# A nanobody against an acidic face of acylphosphatase

How does a protein grip a surface crowded with carboxylates? Water solvates these groups well, so a binder that covers them must make up for the water it displaces. Acylphosphatase from Oceanobacillus iheyensis poses this problem where a helix lies beside a strand, with a few hydrophobic side chains among the acids.

Target sequence: MRHIKVNVKGQVQGVGFRYFTQQAATENAIVGWVRNEDDGSVLIEAQGEDKNVDAFLNEVEKGPTKFARVQDMEVKELAEDTELTKFEVKY

Starting nanobody (VHH): QVQLVESGGGLVQAGGSLRLSCAASRYTDNIKFVAWFRRAPGKEREFVAAIGWRLGSTYYADSVKGRFTISRDHAKNTVSLQMNSLRPEDTAVYYCAIARRYFSGTKPEKYDYWGQGTRVTVSA

Co-folded model of the target and the binder:
């Protein structure tokens, strides 16, 4: 089980990235949330089984379309389990 | 299996430059970072620089910022470290390492594969 916070940098806002992330999270049994940040990055909190988190992060790295361009992913491990039960898009 | 081979080490005068290269037997789509670490005699390995293999983002230790540049070449399956303005304190064995997972940090235990190292000696 991994619980992480991810900051995704690049051309990642205004390109359907948040909804793509929610779809990838659901497909991989990931709970958490995704939010646009004021600096143009996207912030993700995610928790799931180790293999599922790896698969989820591979999908996030690729992004939804050729118009999205992930340039950096900063991942921090979080110690405690989340109380979240689903994956939400935040505004 | 991934095998890493470092090259480009040697003896250089202070103020000089060297370019290190790290070649892998194969780079796969599960490689996330390639990094350089160094070990001076009697000291622990320390982080020098890293680059995201697919994404291209770069990270540097404070002691080398502005002097060292890490780069990648997907066509040649290599990562290079350009070391400028070398100081005697840069004398060490330099190791190339690969991580297969995204993580934040400079901890050597997060790296999955290691080369055997190339020696850099900077004379006064």
């Amino acid at each position: 089980m991994r619980h992480i916070k991810v900051n995704v940098k690049g051309q990642v806002q205004g390109v359907g990235f948040r909804y793509f992330t929610q779809q990838a999270a659901t497909e991989n049994a990931i709970v958490g949330w995704v939010r646009n940040e004021d600096d143009g990055s996207v912030l993700i909190e995610a928790q799931g089984e180790d293999k599922n988190v790896d698969a989820f992060l591979n999908e996030v790295e690729k992004g939804p379309t050729k118009f999205a361009r992930v340039q950096d992913m900063e991942v921090k491990e979080l110690a405690e389990d989340t109380e979240l039960t689903k994956f939400e898009v935040k505004y | 299996q991934v095998q890493l081979v470092e090259s480009g080490g040697g003896l250089v005068q202070a103020g000089g430059s060297l370019r290190l290269s790290c070649a892998a037997s194969r780079y796969t789509d599960n490689i996330k970072f390639v990094a350089w670490f160094r070990r001076a005699p009697g000291k622990e390995r320390e982080f020098v620089a890293a680059i995201g293999w697919r994404l291209g983002s770069t990270y540097y230790a404070d002691s080398v910022k502005g002097r060292f540049t890490i780069s990648r070449d997907h066509a040649k399956n290599t990562v290079s470290l350009q070391m400028n303005s070398l100081r005697p304190e840069d004398t060490a064995v330099y190791y190339c390492a690969i991580a297969r997972r995204y993580f934040s940090g400079t901890k050597p235990e997060k790296y999955d594969y290691w080369g055997q190292g190339t020696r850099v000696t900077v004379s006064a």

Every structure and ranking here comes from computation, with no experiment behind it. Residues are numbered sequentially along each chain, without an antibody numbering scheme.

The target's helix presents Asp54, Leu57, Asn58, Glu61 and Lys62, while the strand presents residues from Val70 to Glu77, with Arg2 nearby. The nanobody meets them with its loops CDR1, CDR2 and CDR3. All swaps are in the nanobody, and each candidate is compared with the baseline, the best design so far.

## CDR3 and its neighbours

Problem: Tyr102 in CDR3 hydrogen-bonds to target Glu61 and rests against Glu61, Met73 and Val75. The binder's Asn30 and Pro108 make no steady contact. What does Asn30Ser + Tyr102His + Pro108Glu do?

Solution: The candidate ranks about the same, and the baseline stays. His102 keeps the bond to target Glu61, meets Leu57 and makes a backbone hydrogen bond to Arg2, while binder Arg101 gains a salt bridge to target Asp50. One set of contacts seems to replace another of similar worth.

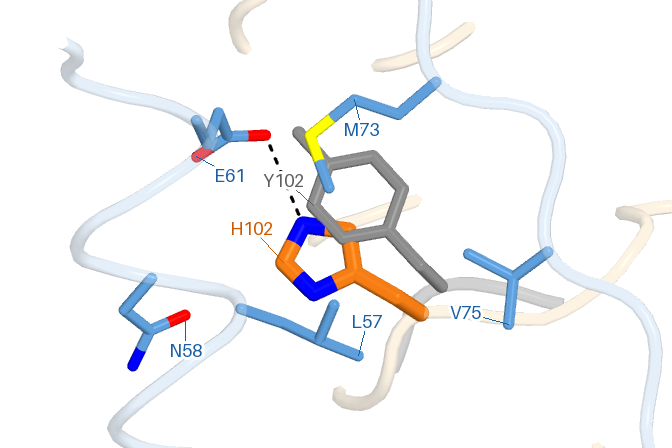
Tyr102His beside target Leu57, Glu61, Met73 and Val75, with the old side chain gray, the new one orange and target residues blue. Each close-up shows one of several predicted models, with close polar atoms joined by dashes; the text counts only contacts that most of the models share.

Problem: Also in CDR3, Ser104 grazes target Val75 and Lys76, and binder Lys107 has no steady partner. How does Tyr102His + Ser104Thr + Lys107Glu fare?

Solution: It ranks better and becomes the baseline. His102 lies against target Leu57, Glu61 and Met73, with hydrogen bonds to Asn58 and Arg2. Thr104 touches target Glu74 and pairs backbone to backbone with Val75. These gains may outweigh the loss of two salt bridges to target Glu61, but no swap can be credited alone.

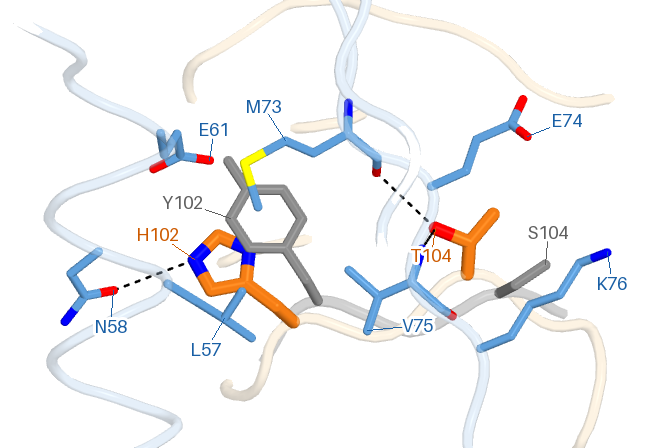
Tyr102His and Ser104Thr with target Leu57, Asn58, Glu61, Met73, Glu74 and Val75.

Problem: Lys32 in CDR1 and His102 both hydrogen-bond to target Asn58, while Thr104 holds the target's strand. What follows from Lys32Arg + His102Tyr + Thr104Leu?

Solution: The modelled interface deteriorates sharply, leaving no reliable placement for the nanobody. All three side chains grow, so crowding is plausible, although the starting design accommodates Tyr102.

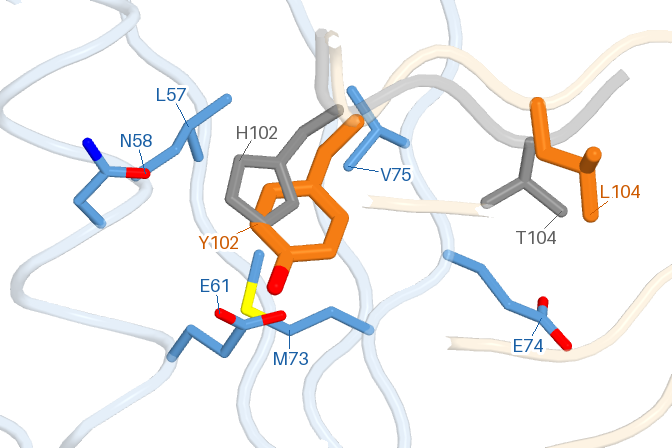
His102Tyr and Thr104Leu, laid onto the baseline's pose, near target Asn58, Glu61, Met73 and Val75.

Problem: Thr104 contacts target Glu74 and Val75. What if Thr104Ser removes just its methyl group?

Solution: The ranking hardly moves, so the baseline keeps threonine. Ser104 only brushes target Val75, but Lys32 regains its salt bridge to target Glu61 and Leu55 its contact with target Met73, which may compensate.

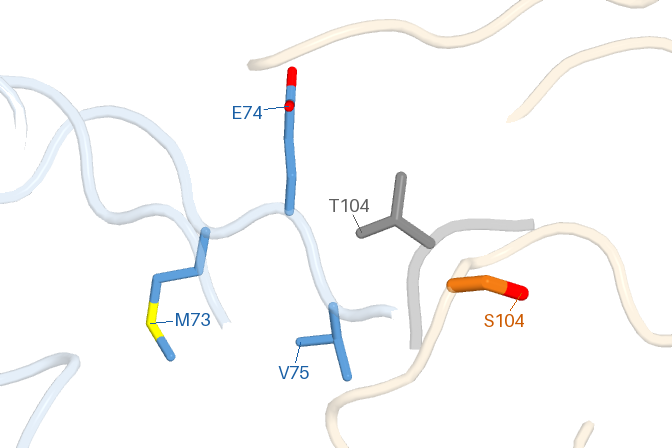
Thr104Ser beside target Met73, Glu74 and Val75.

## Along the target's helix

Problem: Arg101 in CDR3 forms a salt bridge with target Asp54, yet also lies against the like-charged target Arg2. How does Arg101Tyr compare?

Solution: It ranks far worse, and no dependable pose emerges. The pairing with Asp54 probably matters more than any repulsion that a neutral ring relieves.

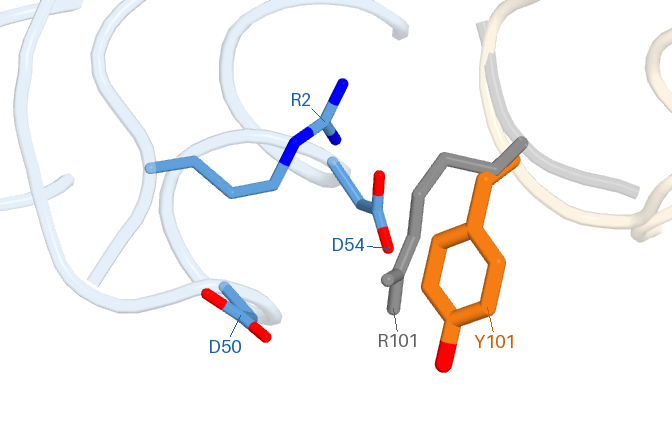
Arg101Tyr with target Arg2, Asp50 and Asp54.

Problem: The binder's Arg54, in CDR2, leans on target Glu61 and Lys62. What is the effect of Arg54Ser?

Solution: This candidate ranks worse. Serine scarcely reaches Glu61, suggesting that arginine's length, and perhaps its charge, helps cover the helix.

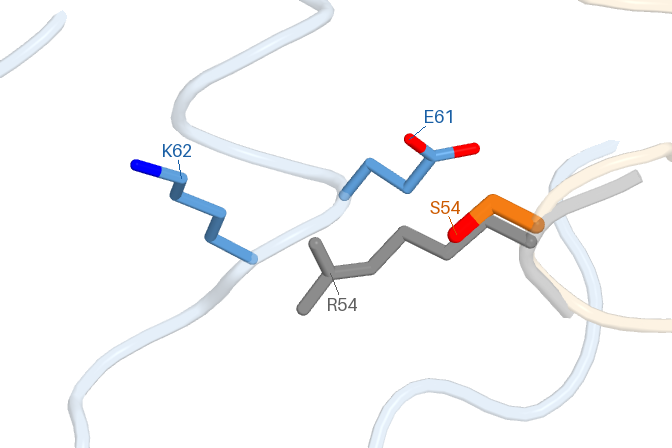
Arg54Ser beside target Glu61 and Lys62.

Problem: Leu55 in CDR2 nestles among target Glu61, Val70, Gln71 and Asp72. Lys32 bonds to target Asn58, and Arg101 to target Asp54. Where does Lys32Asp + Leu55Arg + Arg101Thr land?

Solution: It ranks far worse, with no trustworthy arrangement of the chains. An acid near the acidic helix, a charge in leucine's place and the removal of Arg101 could each contribute.

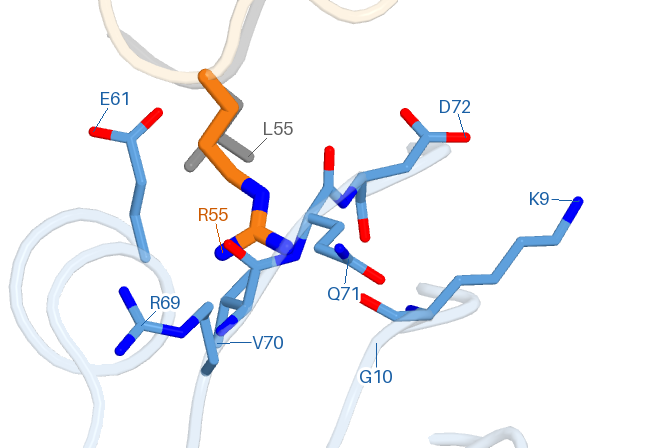
Leu55Arg, laid onto the baseline's pose, among target Glu61, Val70, Gln71 and Asp72.

## Between helix and strand

Problem: Near Leu55, Ser57 touches and hydrogen-bonds to target Asp72, whereas Phe33 in CDR1 has no steady target contact. What comes of Phe33Leu + Leu55Ile + Ser57Arg?

Solution: The modelled interface deteriorates severely, and the pose becomes uncertain. Arginine may not fit where serine does, or isoleucine's branching may spoil the packing; the effects cannot be separated here.

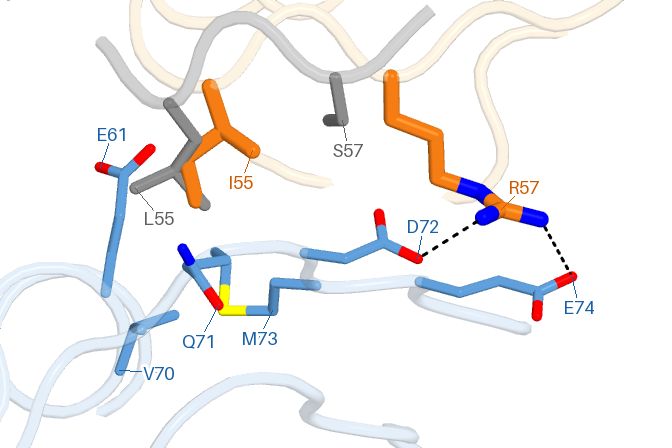
Leu55Ile and Ser57Arg with target Glu61 and Val70 through Glu74.

Problem: Leu55 has polar neighbours in target Glu61, Gln71 and Asp72. What happens with the similarly sized side chain of Leu55Asp?

Solution: The candidate ranks far worse and cannot be placed with confidence. A carboxylate between two target acids would probably be repelled, as well as costly to strip of water.

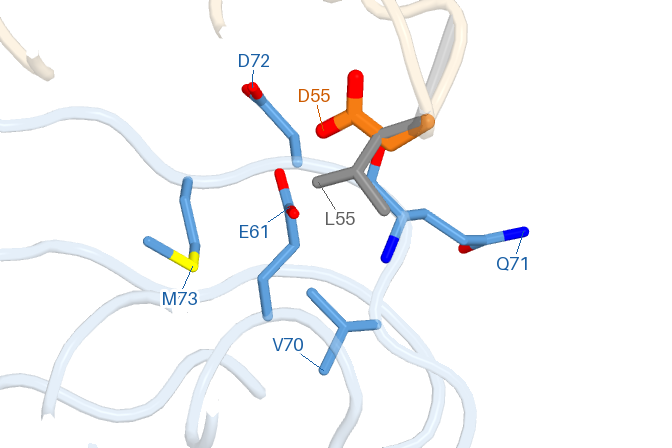
Leu55Asp, laid onto the baseline's pose, near target Glu61, Val70 and Asp72.

Problem: Suppose the same spot, between target Glu61 and Val70 through Asp72, receives an aromatic ring. How does Leu55Tyr do?

Solution: It too ranks far worse, without a credible pose. Tyrosine adds no charge, so size and shape seem to matter here as well.

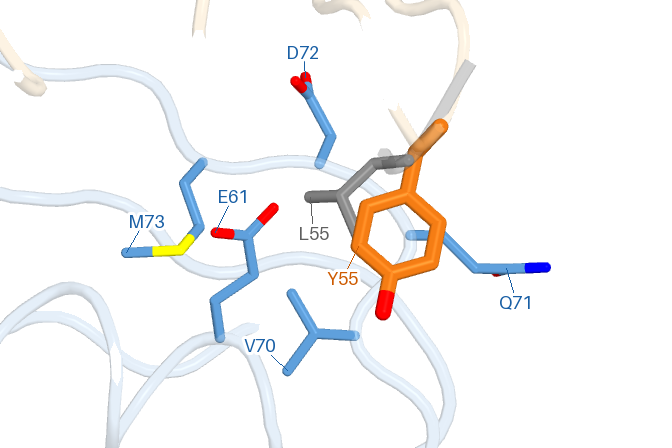
Leu55Tyr among target Glu61 and Val70 through Met73.

Problem: The binder's Arg54, Leu55 and His102 all touch target Glu61. What results from Arg54Trp + Leu55Asn + His102Arg?

Solution: The modelled interface deteriorates greatly, and new contacts cannot be read reliably. Losing leucine's hydrophobic packing would fit the other results at position 55, though either larger replacement may share the blame.

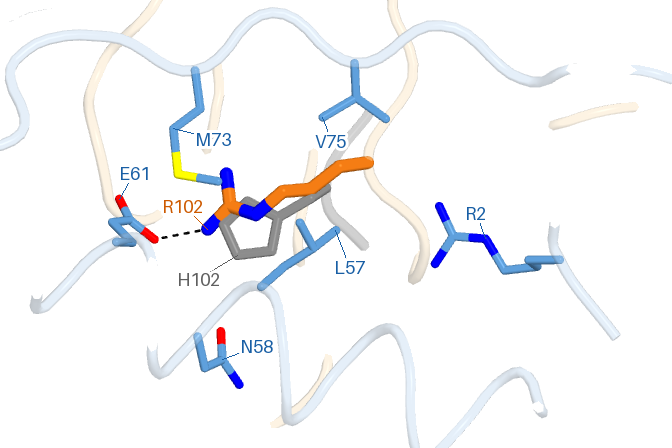
His102Arg with target Arg2, Leu57, Asn58, Glu61, Met73 and Val75.

Problem: Phe33 makes no lasting contact with the target. Does Phe33Val alone change anything?

Solution: The ranking is essentially unchanged, and phenylalanine stays. Valine has no steady partner either, and Leu55 loses its contact with target Gln71. The ring appears to contribute little to this interface.

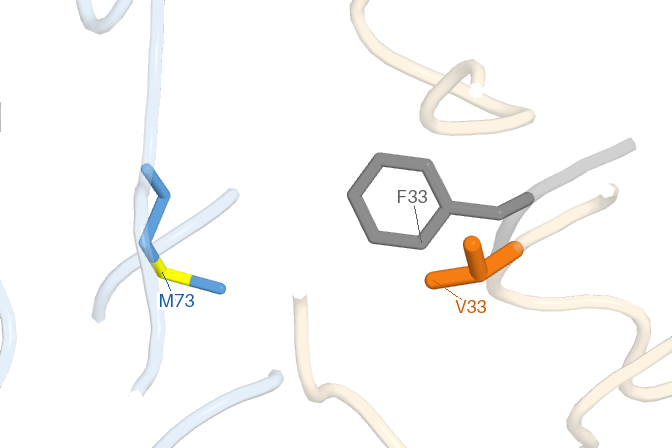
Phe33Val with target Met73.

## Along the target's strand

Problem: Gly52 in CDR2 has no side chain and no steady target contact. What does Gly52Arg bring?

Solution: The modelled interface improves greatly, and this candidate becomes the baseline. Arg52 forms a salt bridge with target Asp72, lies against Met73 and hydrogen-bonds to its backbone. Arginine probably fills unused space while supplying a complementary charge. Elsewhere, binder Lys32 and Lys110 gain salt bridges to target Glu61 and Glu77 respectively, and Leu55 reaches target Met73. Thr104 gives up its contact with target Glu74 and its backbone pairing with Val75.

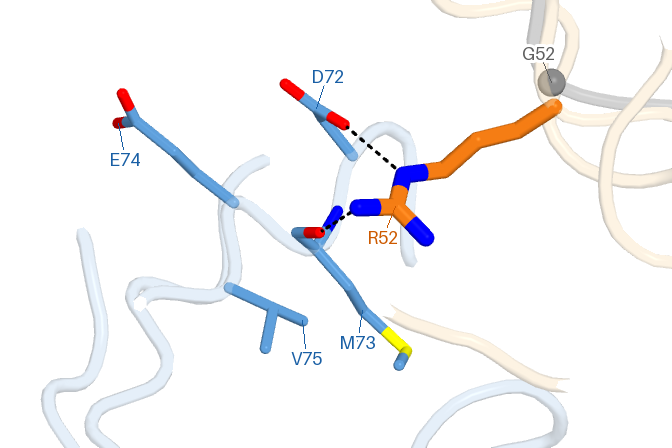
Gly52Arg beside target Asp72, Met73, Glu74 and Val75.

Problem: Ser57 hydrogen-bonds to target Asp72. How does Ser57Thr, which keeps a hydroxyl and adds a methyl, compare?

Solution: It ranks far worse. Thr57 still touches Asp72, but the hydrogen bond disappears, perhaps because the methyl turns the hydroxyl away. Leu55 also loses target Met73, and binder Arg101 and Lys110 come close to the like-charged target Arg2.

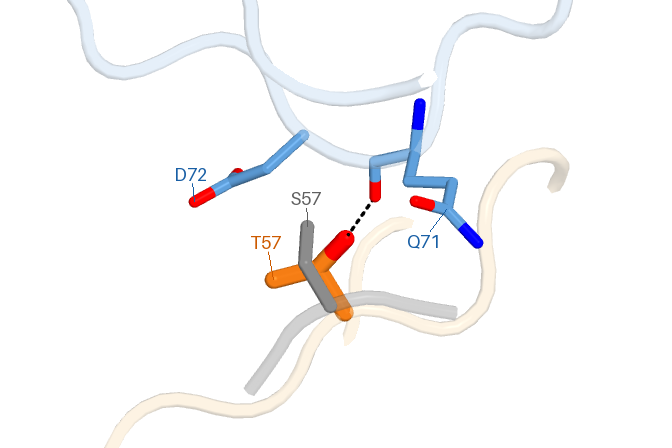
Ser57Thr beside target Gln71 and Asp72.

Problem: Thr104 now only skims target Val75, Lys76 and Glu77. What does Thr104Ser do in this setting?

Solution: This time it ranks better, and serine is carried forward. Ser104 just grazes target Val75, and Leu55 loses target Met73, so the contacts do not explain the gain. The same swap is neutral before Arg52 arrives, a reminder that effects can depend on the surrounding sequence.

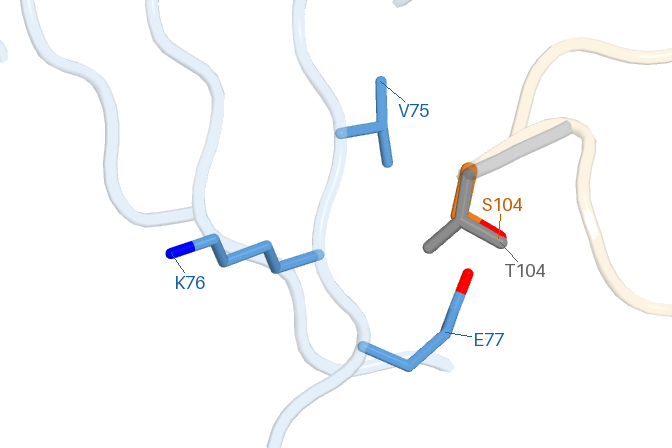
Thr104Ser with target Val75, Lys76 and Glu77.

Problem: Arg52 and Arg101 pair with target Asp72 and Asp54 respectively, and Ser104 sits lightly by target Val75. What is the verdict on Arg52Met + Arg101Tyr + Ser104Tyr?

Solution: It ranks far worse, with no convincing pose. Removing both salt bridges is a likely cause, consistent with the result for Arg101Tyr alone.

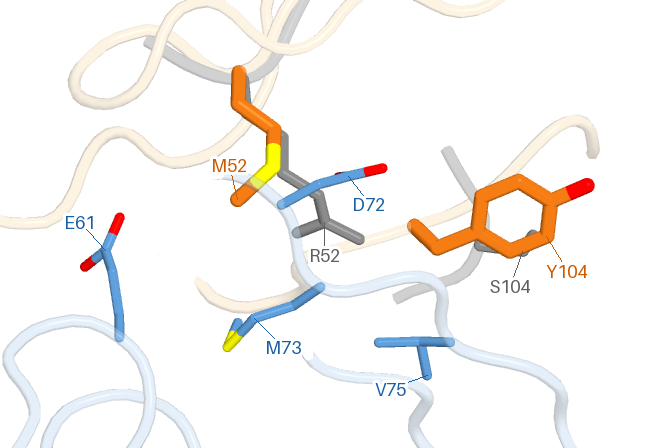
Arg52Met and Ser104Tyr, laid onto the baseline's pose, near target Glu61, Asp72, Met73 and Val75.

## CDR2 around target Asp72

Problem: Leu55 still sits against target Glu61 and Val70 through Asp72. How does another nonpolar residue fare in Leu55Pro?

Solution: The modelled interface deteriorates steeply, leaving the placement unresolved. Proline has less reach and restricts the backbone, so it may both shed packing and distort the loop.

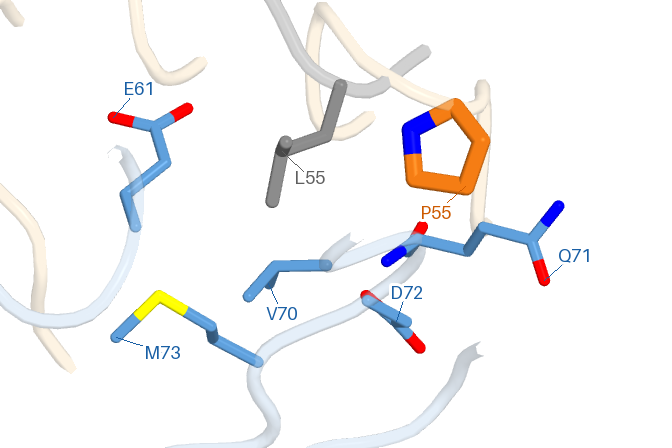
Leu55Pro, laid onto the baseline's pose, among target Glu61 and Val70 through Met73.

Problem: Ser57 both presses against target Asp72 and bonds to it. What about Ser57Leu?

Solution: The candidate ranks far worse and has no reliable pose. Leucine's side chain cannot make the hydrogen bond; together with the threonine result, this suggests a need for a small, precisely aimed hydroxyl.

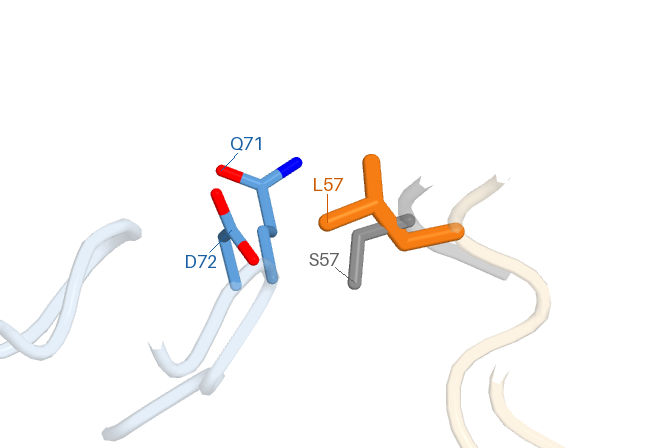
Ser57Leu beside target Gln71 and Asp72.

Problem: Arg52 engages target Asp72 and Met73 together. Where does Arg52Lys, which retains the positive charge, rank?

Solution: It ranks far worse. Lys52 keeps the hydrogen bond to the Met73 backbone but loses the packing and the salt bridge. Binder Arg54 gains a salt bridge to target Glu61, while His102 no longer rests on that residue. Arginine's broad guanidinium group apparently spans partners that lysine's single amino group cannot.

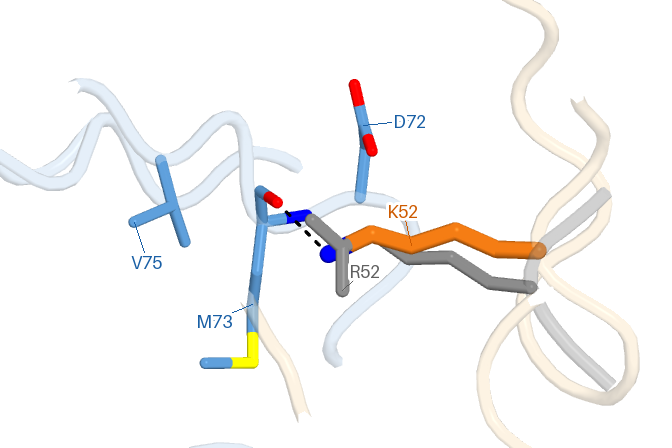
Arg52Lys with target Asp72, Met73 and Val75.

## The whole interface

The best design carries Gly52Arg + Tyr102His + Lys107Glu, with position 104 back at serine. It ranks far better than the start, and its interface is predicted with confidence.

Final sequence: QVQLVESGGGLVQAGGSLRLSCAASRYTDNIKFVAWFRRAPGKEREFVAAIRWRLGSTYYADSVKGRFTISRDHAKNTVSLQMNSLRPEDTAVYYCAIARRHFSGTEPEKYDYWGQGTRVTVSA

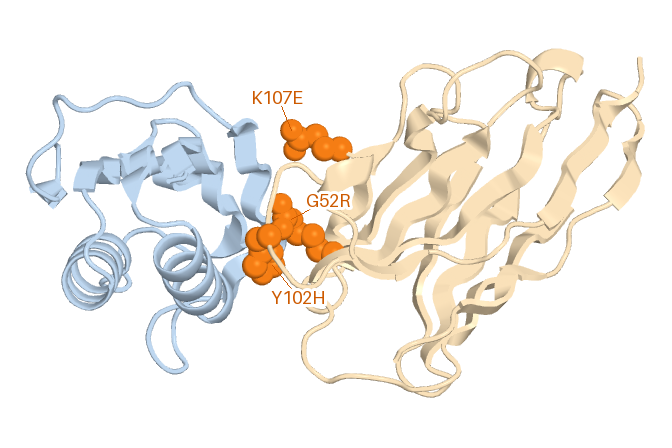
The final complex, with the target pale blue, the binder pale orange and side chains that differ from the start as orange spheres.

What does this target want from a binder? Along the strand, the predictions favor surrounding target Asp72 with a salt bridge from Arg52 and hydrogen bonds from Ser57 and Tyr59, with Arg52 and Tyr59 also bonding to the backbone of target Met73. Between strand and helix, they favor leucine at binder position 55.

Along the helix, they favor Arg101 opposite target Asp54 and the long Arg54 over target Glu61. His102 spans helix and strand, although its benefit is never isolated from that of Glu107, which has no steady contact. Binder position 104 accepts a small hydroxyl side chain, with serine preferred in the final setting.

The predictions disfavor removing the arginines at 52, 54 or 101, putting an acid, an aromatic ring or proline at 55, and enlarging Ser57. Even lysine at 52 or threonine at 57 ranks far worse, so the modelled site calls for matching geometry as well as matching chemistry.